Substitutions in an antibody Fv against a Brucellaceae DUF982 protein

The target was a DUF982 domain-containing protein from Brucellaceae, possibly just one domain of it. Its site was a mostly helical surface, with nonpolar side chains alongside glutamates and basic residues.

Target sequence: MQRYRFDQKTIVVQAIVEMIKRGVPASEMDIYLSRMGPVDLDMLQQCMDEVYAYIAQEEEREQELYQDRAVA

Starting Fv: VH: EVQLVQSGAEVKKPGSSVKVSCKASGGIKRLQDISWVRQAPGQGLEWMGGILPFLGIINYAQKFQGRVTITADESTSTAYMELSSLRSEDTAVYYCARLQFLSDYYFDSWGQGTLVTVSS VL: NFMLTQPHSVSESPGKTVTISCTRSSGSIGDALVYWYQQRPGSAPTTVIYRNNKRPSGVPDRFSGSIDSSSNSASLTISGLKTEDEADYYCQSYDDSTSSWVFGGGTKLTVL

The two are predicted to dock like this:
């Protein structure tokens, strides 16, 4: 309850999203989570890579839609 | 840019349920992170819950836990909010709002609102 | 979990400057980012400040946001007030302990 185990993908992904909403920089997420409970650092890095890859793809898609509108 | 278009106003009896839809349209038709926020007449904004469908994350405000169900259909870019066991104090305008889940994130779009009136 | 407290109403004359406060009840105001919304009568809210002090495209630079750790509050400042600024204003922050967005109670700004 007061401590979390960050060794399941769904829990780690949710924690990453929570930290993003709170404004925790990606470079500080391992430190932030470690204060809350045991962290599987390899899983954390994998989940961060997946979340930020999603963000990058969405940013690229939005930029492409703006460029298409400007050409039209 | 992104437009969120909600379903029309509804009049409901106490004890029934309502399901409000919120469709992303216009430029970018991506839900990303959708929140539901209500506003009773003359009152402030109250967050009810939200969904981030790509990552399978759903959260509900404690006040509504057990009465609210939030879902999404990514194929139609539509989110839904269902509120059950309606009472007169649930009379409100219900908004959906999109948190653009990007590096420079904020609620970048709000739906027009759906008035739900609960009366006997 | 925490609450965000705003004054119920504020008023000021056109051309002047107004500041709307948003005080966090527990924990530090700096623990999470603060957002501000404008809601004109009969309309959906719109974002005027995000991530403490940033403006979305199209929001005039006379809108600014700030954080004051000593009073545990955030502030929305509107300079050069115009009659069109008359609206309700809400602050908002994220509570990661409950996975919930928290709104302030709202402030009615009257431009006299």
């Amino acid at each position: 309850m007061q401590r979390y185990r960050f060794d399941q993908k769904t829990i780690v992904v949710q924690a990453i999203v929570e930290m993003i909403k709170r404004g925790v920089p990606a470079s500080e997420m391992d430190i932030y989570l470690s204060r809350m409970g045991p962290v599987d650092l390899d899983m954390l890095q994998q989940c961060m890579d997946e979340v930020y890859a999603y963000i990058a793809q969405e940013e690229e898609r939005e930029q492409e839609l703006y460029q298409d509108r400007a050409v039209a | 840019e992104v437009q969120l278009v909600q379903s029309g106003a509804e009049v409901k009896k106490p004890g029934s349920s309502v399901k409000v839809s919120c469709k992303a349209s216009g430029g970018i038709k991506r839900l990303q992170d959708i929140s539901w926020v209500r506003q009773a007449p003359g009152q402030g904004l109250e967050w009810m819950g939200g969904i981030l469908p790509f990552l399978g994350i759903i959260n509900y405000a404690q006040k509504f836990q057990g009465r609210v169900t939030i879902t999404a259909d990514e194929s139609t870019s539509t989110a839904y909010m269902e509120l059950s066991s309606l009472r007169s104090e649930d009379t409100a305008v219900y908004y959906c709002a999109r948190l653009q889940f990007l590096s420079d994130y904020y609620f970048d779009s709000w739906g027009q609102g759906t008035l739900v009136t609960v009366s006997s | 979990n925490f609450m965000l407290t705003q004054p119920h109403s504020v008023s000021e004359s056109p051309g002047k400057t107004v500041t709307i406060s948003c005080t966090r009840s527990s924990g530090s105001i700096g623990d999470a980012l603060v957002y501000w919304y404008q809601q004109r009568p009969g309309s959906a809210p719109t974002t005027v400040i995000y991530r403490n002090n940033k403006r979305p495209s199209g929001v005039p630079d006379r809108f600014s946001g700030s954080i004051d750790s000593s009073s545990n509050s955030a502030s929305l400042t509107i300079s050069g007030l115009k009659t069109e600024d008359e609206a309700d204003y809400y602050c908002q922050s994220y509570d990661d302990s409950t996975s919930s967005w928290v709104f302030g109670g709202g402030t009615k700004l009257t431009v006299l």

Every structure and binding effect here was computed by a predictive model, and none was measured. Numbering runs sequentially along each chain. Each variant was built on the current lead, initially the starting Fv, and compared with it.

Swapped into the starting Fv, heavy-chain p.Asn59Arg impaired predicted binding. Asn59, in CDR-H2, had hydrogen-bonded to target Gln14. Arginine may have been too long to reproduce that bond, but the variant could not be placed reliably enough to tell.

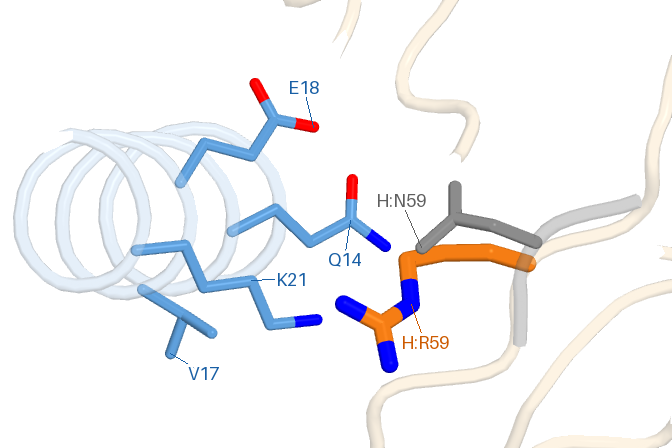
Heavy-chain p.Asn59Arg near target Gln14, Val17, Glu18 and Lys21, with the old side chain gray, the new one orange and target residues blue. Here and below, any dashes link polar atoms that lie close in one sampled model; the text counts only contacts that most of the models share.

As far as predicted binding went, heavy-chain p.Leu55Val was strongly detrimental. Leu55, also in CDR-H2, had rested against target Val51, and with valine no dependable binding mode emerged. Valine is shorter and branches closer to the backbone, so it probably fell short of that nonpolar surface.

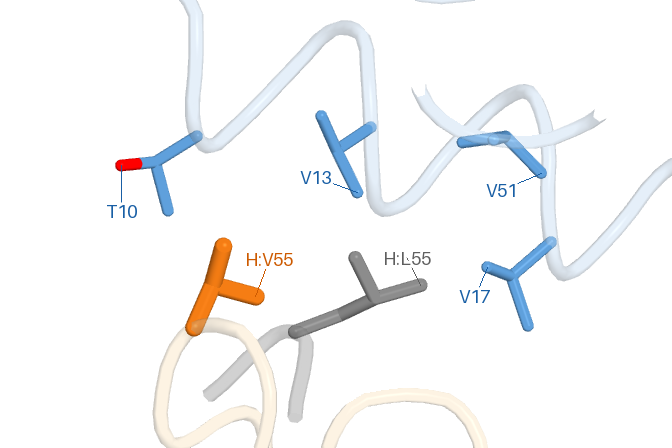
Heavy-chain p.Leu55Val with target Thr10, Val13, Val17 and Val51.

The verdict on light-chain p.Ala32Trp plus p.Tyr94His was greatly reduced predicted binding. Ala32 in CDR-L1 had only grazed target Arg22, while Tyr94 in CDR-L3 had hydrogen-bonded to target Glu18 and lain against Glu18 and Lys21. The new complex was too uncertain to interpret. Crowding by tryptophan or poorer coverage by histidine could each have contributed.

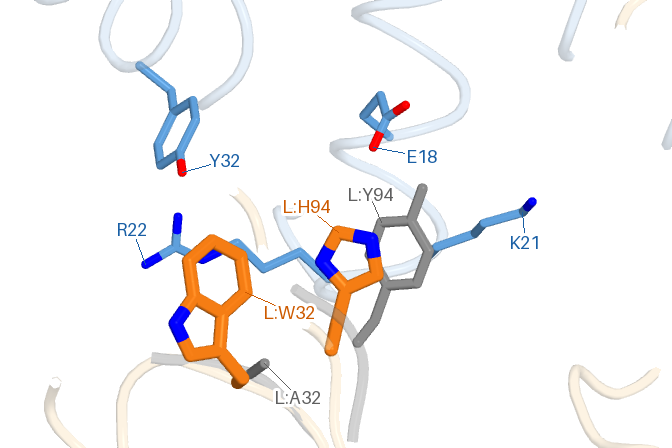
Light-chain p.Ala32Trp and p.Tyr94His, laid onto the earlier pose, with target Glu18, Lys21, Arg22 and Tyr32.

Introduced into the current lead, heavy-chain p.Leu55Phe greatly boosted predicted binding. Where leucine had packed against target Val51, phenylalanine also reached Val13 and Tyr54. Together with the valine result, this suggested a hydrophobic patch that a larger side chain filled more completely. This variant became the current lead.

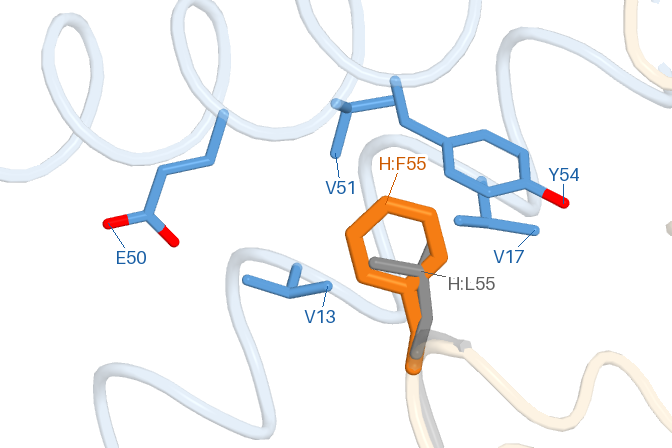
Heavy-chain p.Leu55Phe with target Val13, Val17, Glu50, Val51 and Tyr54.

For modelled binding, heavy-chain p.Ile57Pro was highly detrimental. Ile57 in CDR-H2 had covered target Gln14 and Val17, and the proline variant had no trustworthy placement. Proline restricts the backbone and lacks an amide hydrogen, so it may have distorted the loop as well as removing isoleucine's packing.

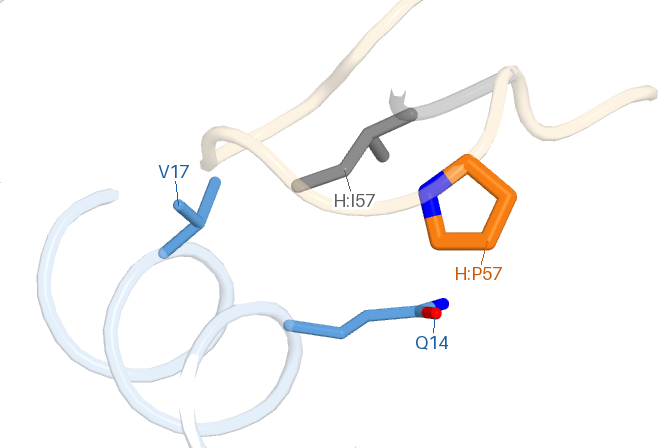
Heavy-chain p.Ile57Pro, laid onto the earlier pose, with target Gln14 and Val17.

The prediction for heavy-chain p.Arg30Glu with p.Leu102Glu was much weaker binding. Arg30 in CDR-H1 had formed a salt bridge with target Glu58, despite sitting near the like-charged target Arg61. Leu102 in CDR-H3 had leaned on target Glu58 and Glu59. The new contacts could not be established, but repulsion from this acidic stretch was a plausible cause for either substitution.

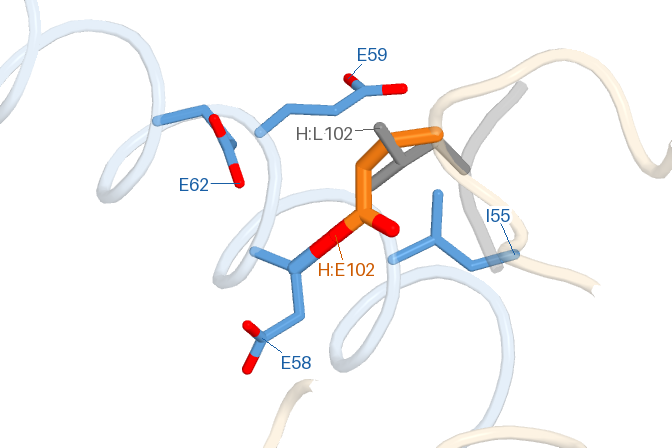
Heavy-chain p.Leu102Glu with target Ile55, Glu58, Glu59 and Glu62.

Placed in the current lead together, heavy-chain p.Phe101Tyr and light-chain p.Trp101Gln severely impaired predicted binding. Phe101 in CDR-H3 had nestled among target Val17, Ile20, Val51, Tyr54 and Ile55, and Trp101 in CDR-L3 had lain against target Lys21. The model found no convincing arrangement afterwards. Burying a hydroxyl and losing a broad aromatic face could both have been costly, and this pair did not separate them.

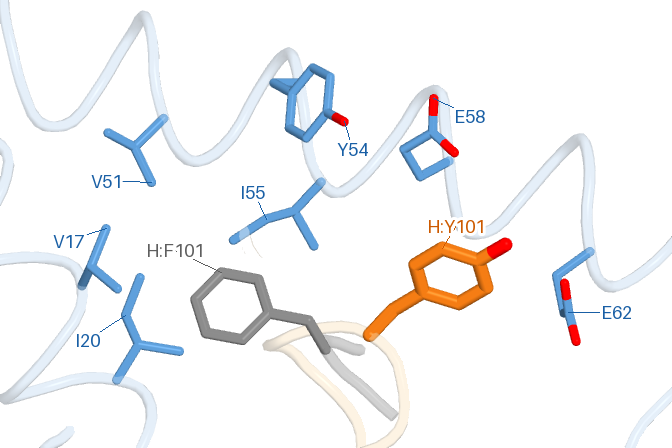
Heavy-chain p.Phe101Tyr with target residues including Val17, Ile20, Val51, Tyr54 and Ile55.

In terms of computed binding, heavy-chain p.Asp33Tyr was very detrimental. Asp33 in CDR-H1 had made a salt bridge with target Lys21, whereas the tyrosine variant's position on the target was unresolved. A bulky neutral ring cannot replace that charge pairing, and it may also have crowded the lysine.

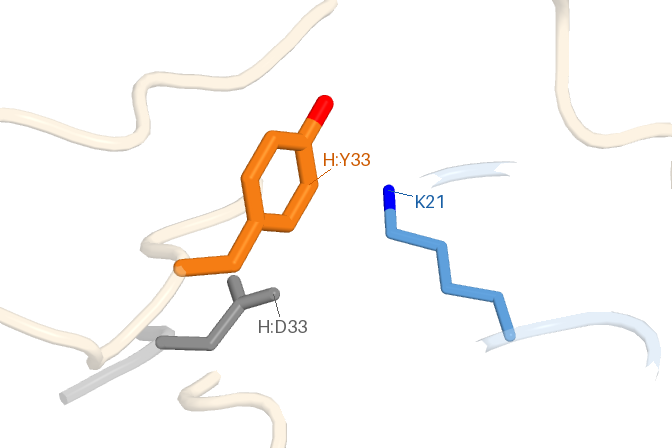
Heavy-chain p.Asp33Tyr with target Lys21.

The verdict on light-chain p.Tyr94Trp was essentially unchanged predicted binding. Tryptophan kept the packing against target Glu18 and Lys21 but lost the hydrogen bond to Glu18, while heavy-chain Arg30 gained packing against target Glu58. A large aromatic surface therefore seemed more important at this position than the hydroxyl. The current lead kept tyrosine.

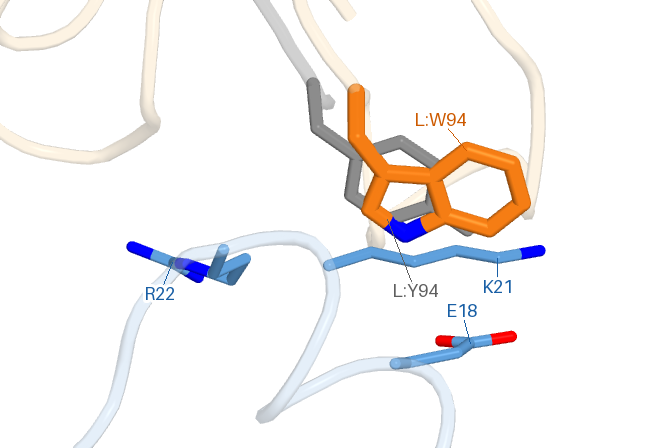
Light-chain p.Tyr94Trp with target Glu18, Lys21 and Arg22.

Swapped into the current lead, heavy-chain p.Phe101Tyr with light-chain p.Leu33Ser impaired modelled binding. The tyrosine still touched target Val17, Tyr54 and Ile55, but no longer Ile20 or Val51. In CDR-L1, serine preserved leucine's backbone-to-backbone hydrogen bond with target Arg22 but lost its contact with Gly23. Elsewhere, heavy-chain Tyr105 stopped packing against target Lys21, and light-chain Tyr94 lost its hydrogen bond to target Glu18. Both variants carrying p.Phe101Tyr had fared poorly, consistent with a hydroxyl being unwelcome in a greasy patch, though neither tested it alone.

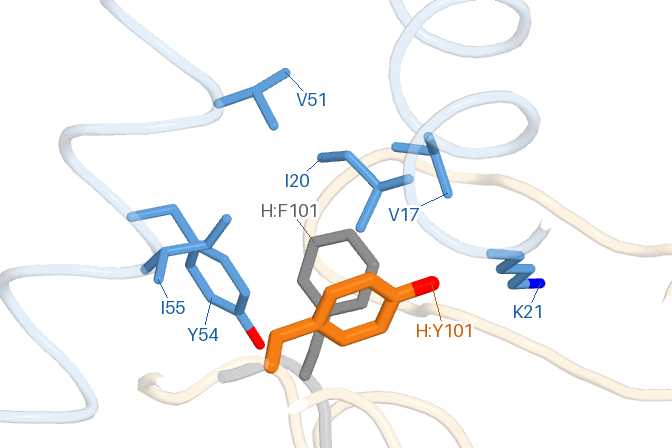
Heavy-chain p.Phe101Tyr with target Val17, Ile20, Lys21, Val51, Tyr54 and Ile55.

As far as predicted binding went, heavy-chain p.Arg98Thr was strongly detrimental. In the current lead, Arg98 of CDR-H3 formed a salt bridge with target Glu62. Threonine made no lasting contact, and the Fv shifted. Heavy-chain Leu102 and Phe107 picked up target Ile20 and Glu62, respectively, but heavy-chain Phe101 lost target Val17 and Ile20, and heavy-chain Ile28 lost target Leu65. The arginine probably helped hold the wider interface in register.

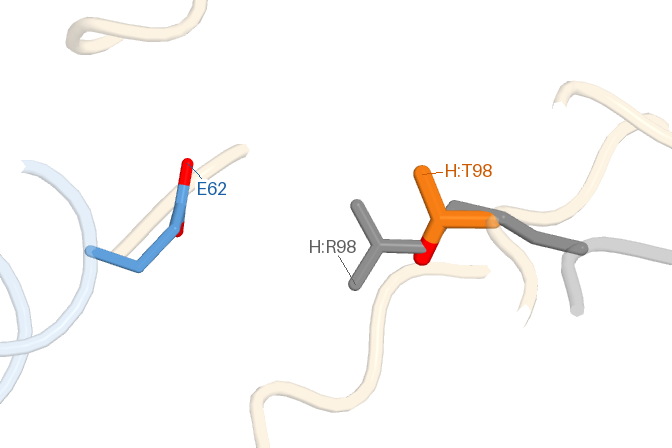
Heavy-chain p.Arg98Thr with target Glu62.

The computed verdict on light-chain p.Leu33Asp plus p.Trp101Met was reduced binding. Leu33 had engaged target Arg22 and Gly23, and Trp101 target Lys21. Neither replacement kept a consistent contact, and the Fv adopted a different pose. The original large side chains may have helped seat the light chain, although their separate contributions remained unknown.

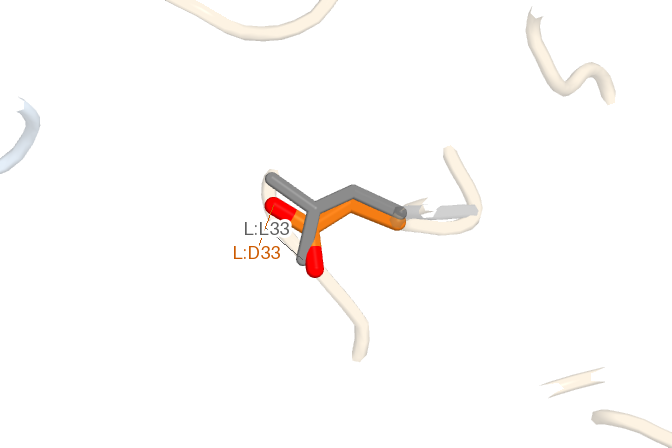
Light-chain p.Leu33Asp, with the old binder laid onto the new pose and no target residue close enough to draw.

Added to the current lead, heavy-chain p.Ile28Thr with p.Leu102Met boosted predicted binding. In CDR-H1, Ile28 had touched target Glu62 and Leu65, whereas threonine touched Arg61 and Glu62. Methionine kept leucine's contacts with target Glu58 and Glu59 and extended to Glu62, and heavy-chain Arg30 gained packing against target Glu58. A small polar residue and a flexible uncharged one could both have suited this charged helix face. The pair was carried forward as the current lead.

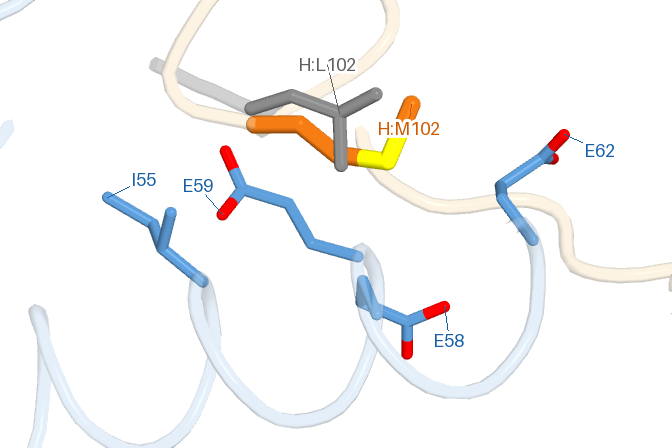
Heavy-chain p.Leu102Met with target Ile55, Glu58, Glu59 and Glu62.

For expected binding, heavy-chain p.Thr28Ile with p.Phe54Tyr was about neutral. The restored isoleucine traded target Arg61 for Leu65 again, and the CDR-H2 ring met target Tyr54 with or without a hydroxyl. Light-chain Asp31 gained a salt bridge with target Arg22, and light-chain Asp96 gained packing against that arginine and a hydrogen bond to target Tyr32. Meanwhile, heavy-chain Phe55 lost contact with target Glu50, and heavy-chain Arg98 lost its bridge to target Glu62. These changes may have cancelled out, which hinted that Arg98 contributed more than that bridge alone. Neither substitution was kept.

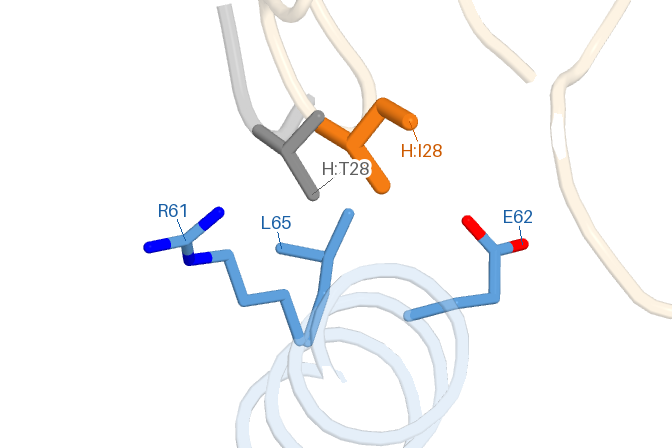
Heavy-chain p.Thr28Ile with target Arg61, Glu62 and Leu65.

The verdict on heavy-chain p.Met102Leu was roughly unchanged predicted binding. Leucine retained target Glu58 and Glu59 but not Glu62, and heavy-chain Phe55 lost its contact with target Glu50. Methionine stayed in the current lead, though it appeared dispensable. That pointed towards heavy-chain Thr28 as the source of the earlier gain, yet reverting it alongside p.Phe54Tyr had also been neutral, so the credit remained unsettled.

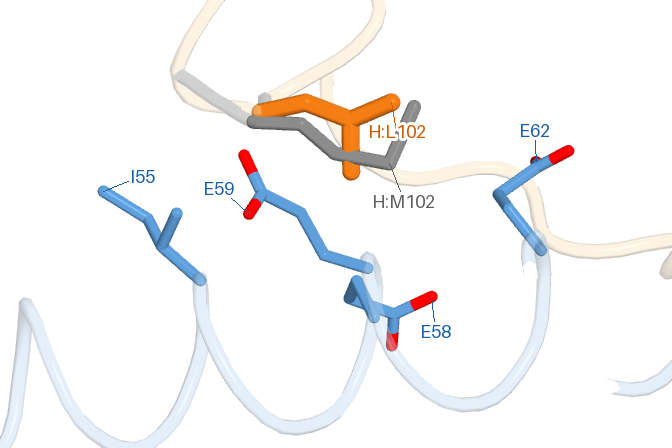
Heavy-chain p.Met102Leu with target Ile55, Glu58, Glu59 and Glu62.

The best design overall carried heavy-chain p.Ile28Thr, p.Leu55Phe and p.Leu102Met. It had a confidently modelled interface and was predicted to bind far better than the starting Fv.

Final Fv: VH: EVQLVQSGAEVKKPGSSVKVSCKASGGTKRLQDISWVRQAPGQGLEWMGGILPFFGIINYAQKFQGRVTITADESTSTAYMELSSLRSEDTAVYYCARLQFMSDYYFDSWGQGTLVTVSS VL: NFMLTQPHSVSESPGKTVTISCTRSSGSIGDALVYWYQQRPGSAPTTVIYRNNKRPSGVPDRFSGSIDSSSNSASLTISGLKTEDEADYYCQSYDDSTSSWVFGGGTKLTVL

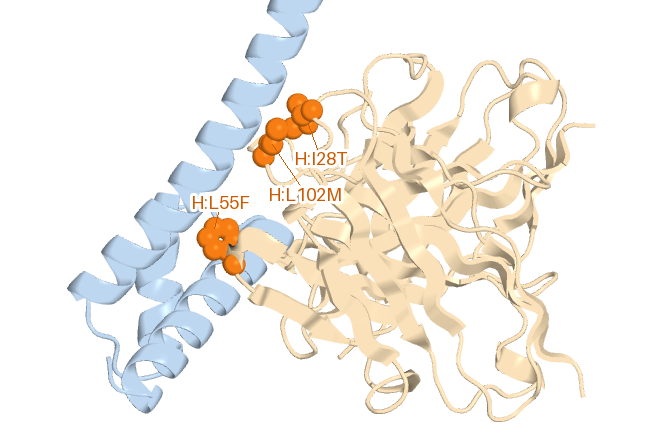
The whole final complex, with the target pale blue, the binder pale orange and the side chains that differ from the start as orange spheres.

Taken together, the predictions favored large nonpolar side chains over target Val13, Val17, Ile20, Val51, Tyr54 and Ile55. Heavy-chain Phe55 was the clearest case, supported by Ile57 and Phe101 of the same chain. Around that patch they favored complementary partners: heavy-chain Asp33 for target Lys21, heavy-chain Arg98 for target Glu62, heavy-chain Asn59 for target Gln14 and, less certainly, heavy-chain Arg30 for target Glu58. Light-chain position 94 accepted tyrosine or tryptophan, and heavy-chain position 102 accepted leucine or methionine alongside Thr28. Light-chain Leu33 and Trp101 looked worth keeping, although they were only changed in pairs.

The predictions disfavored shortening heavy-chain position 55, proline at heavy-chain 57, arginine at heavy-chain 59, and giving up the charged residues at heavy-chain 33 and 98. On the weaker evidence of paired substitutions, they also argued against glutamates facing the target's acidic stretch, a hydroxyl on heavy-chain Phe101 and extra bulk at light-chain position 32.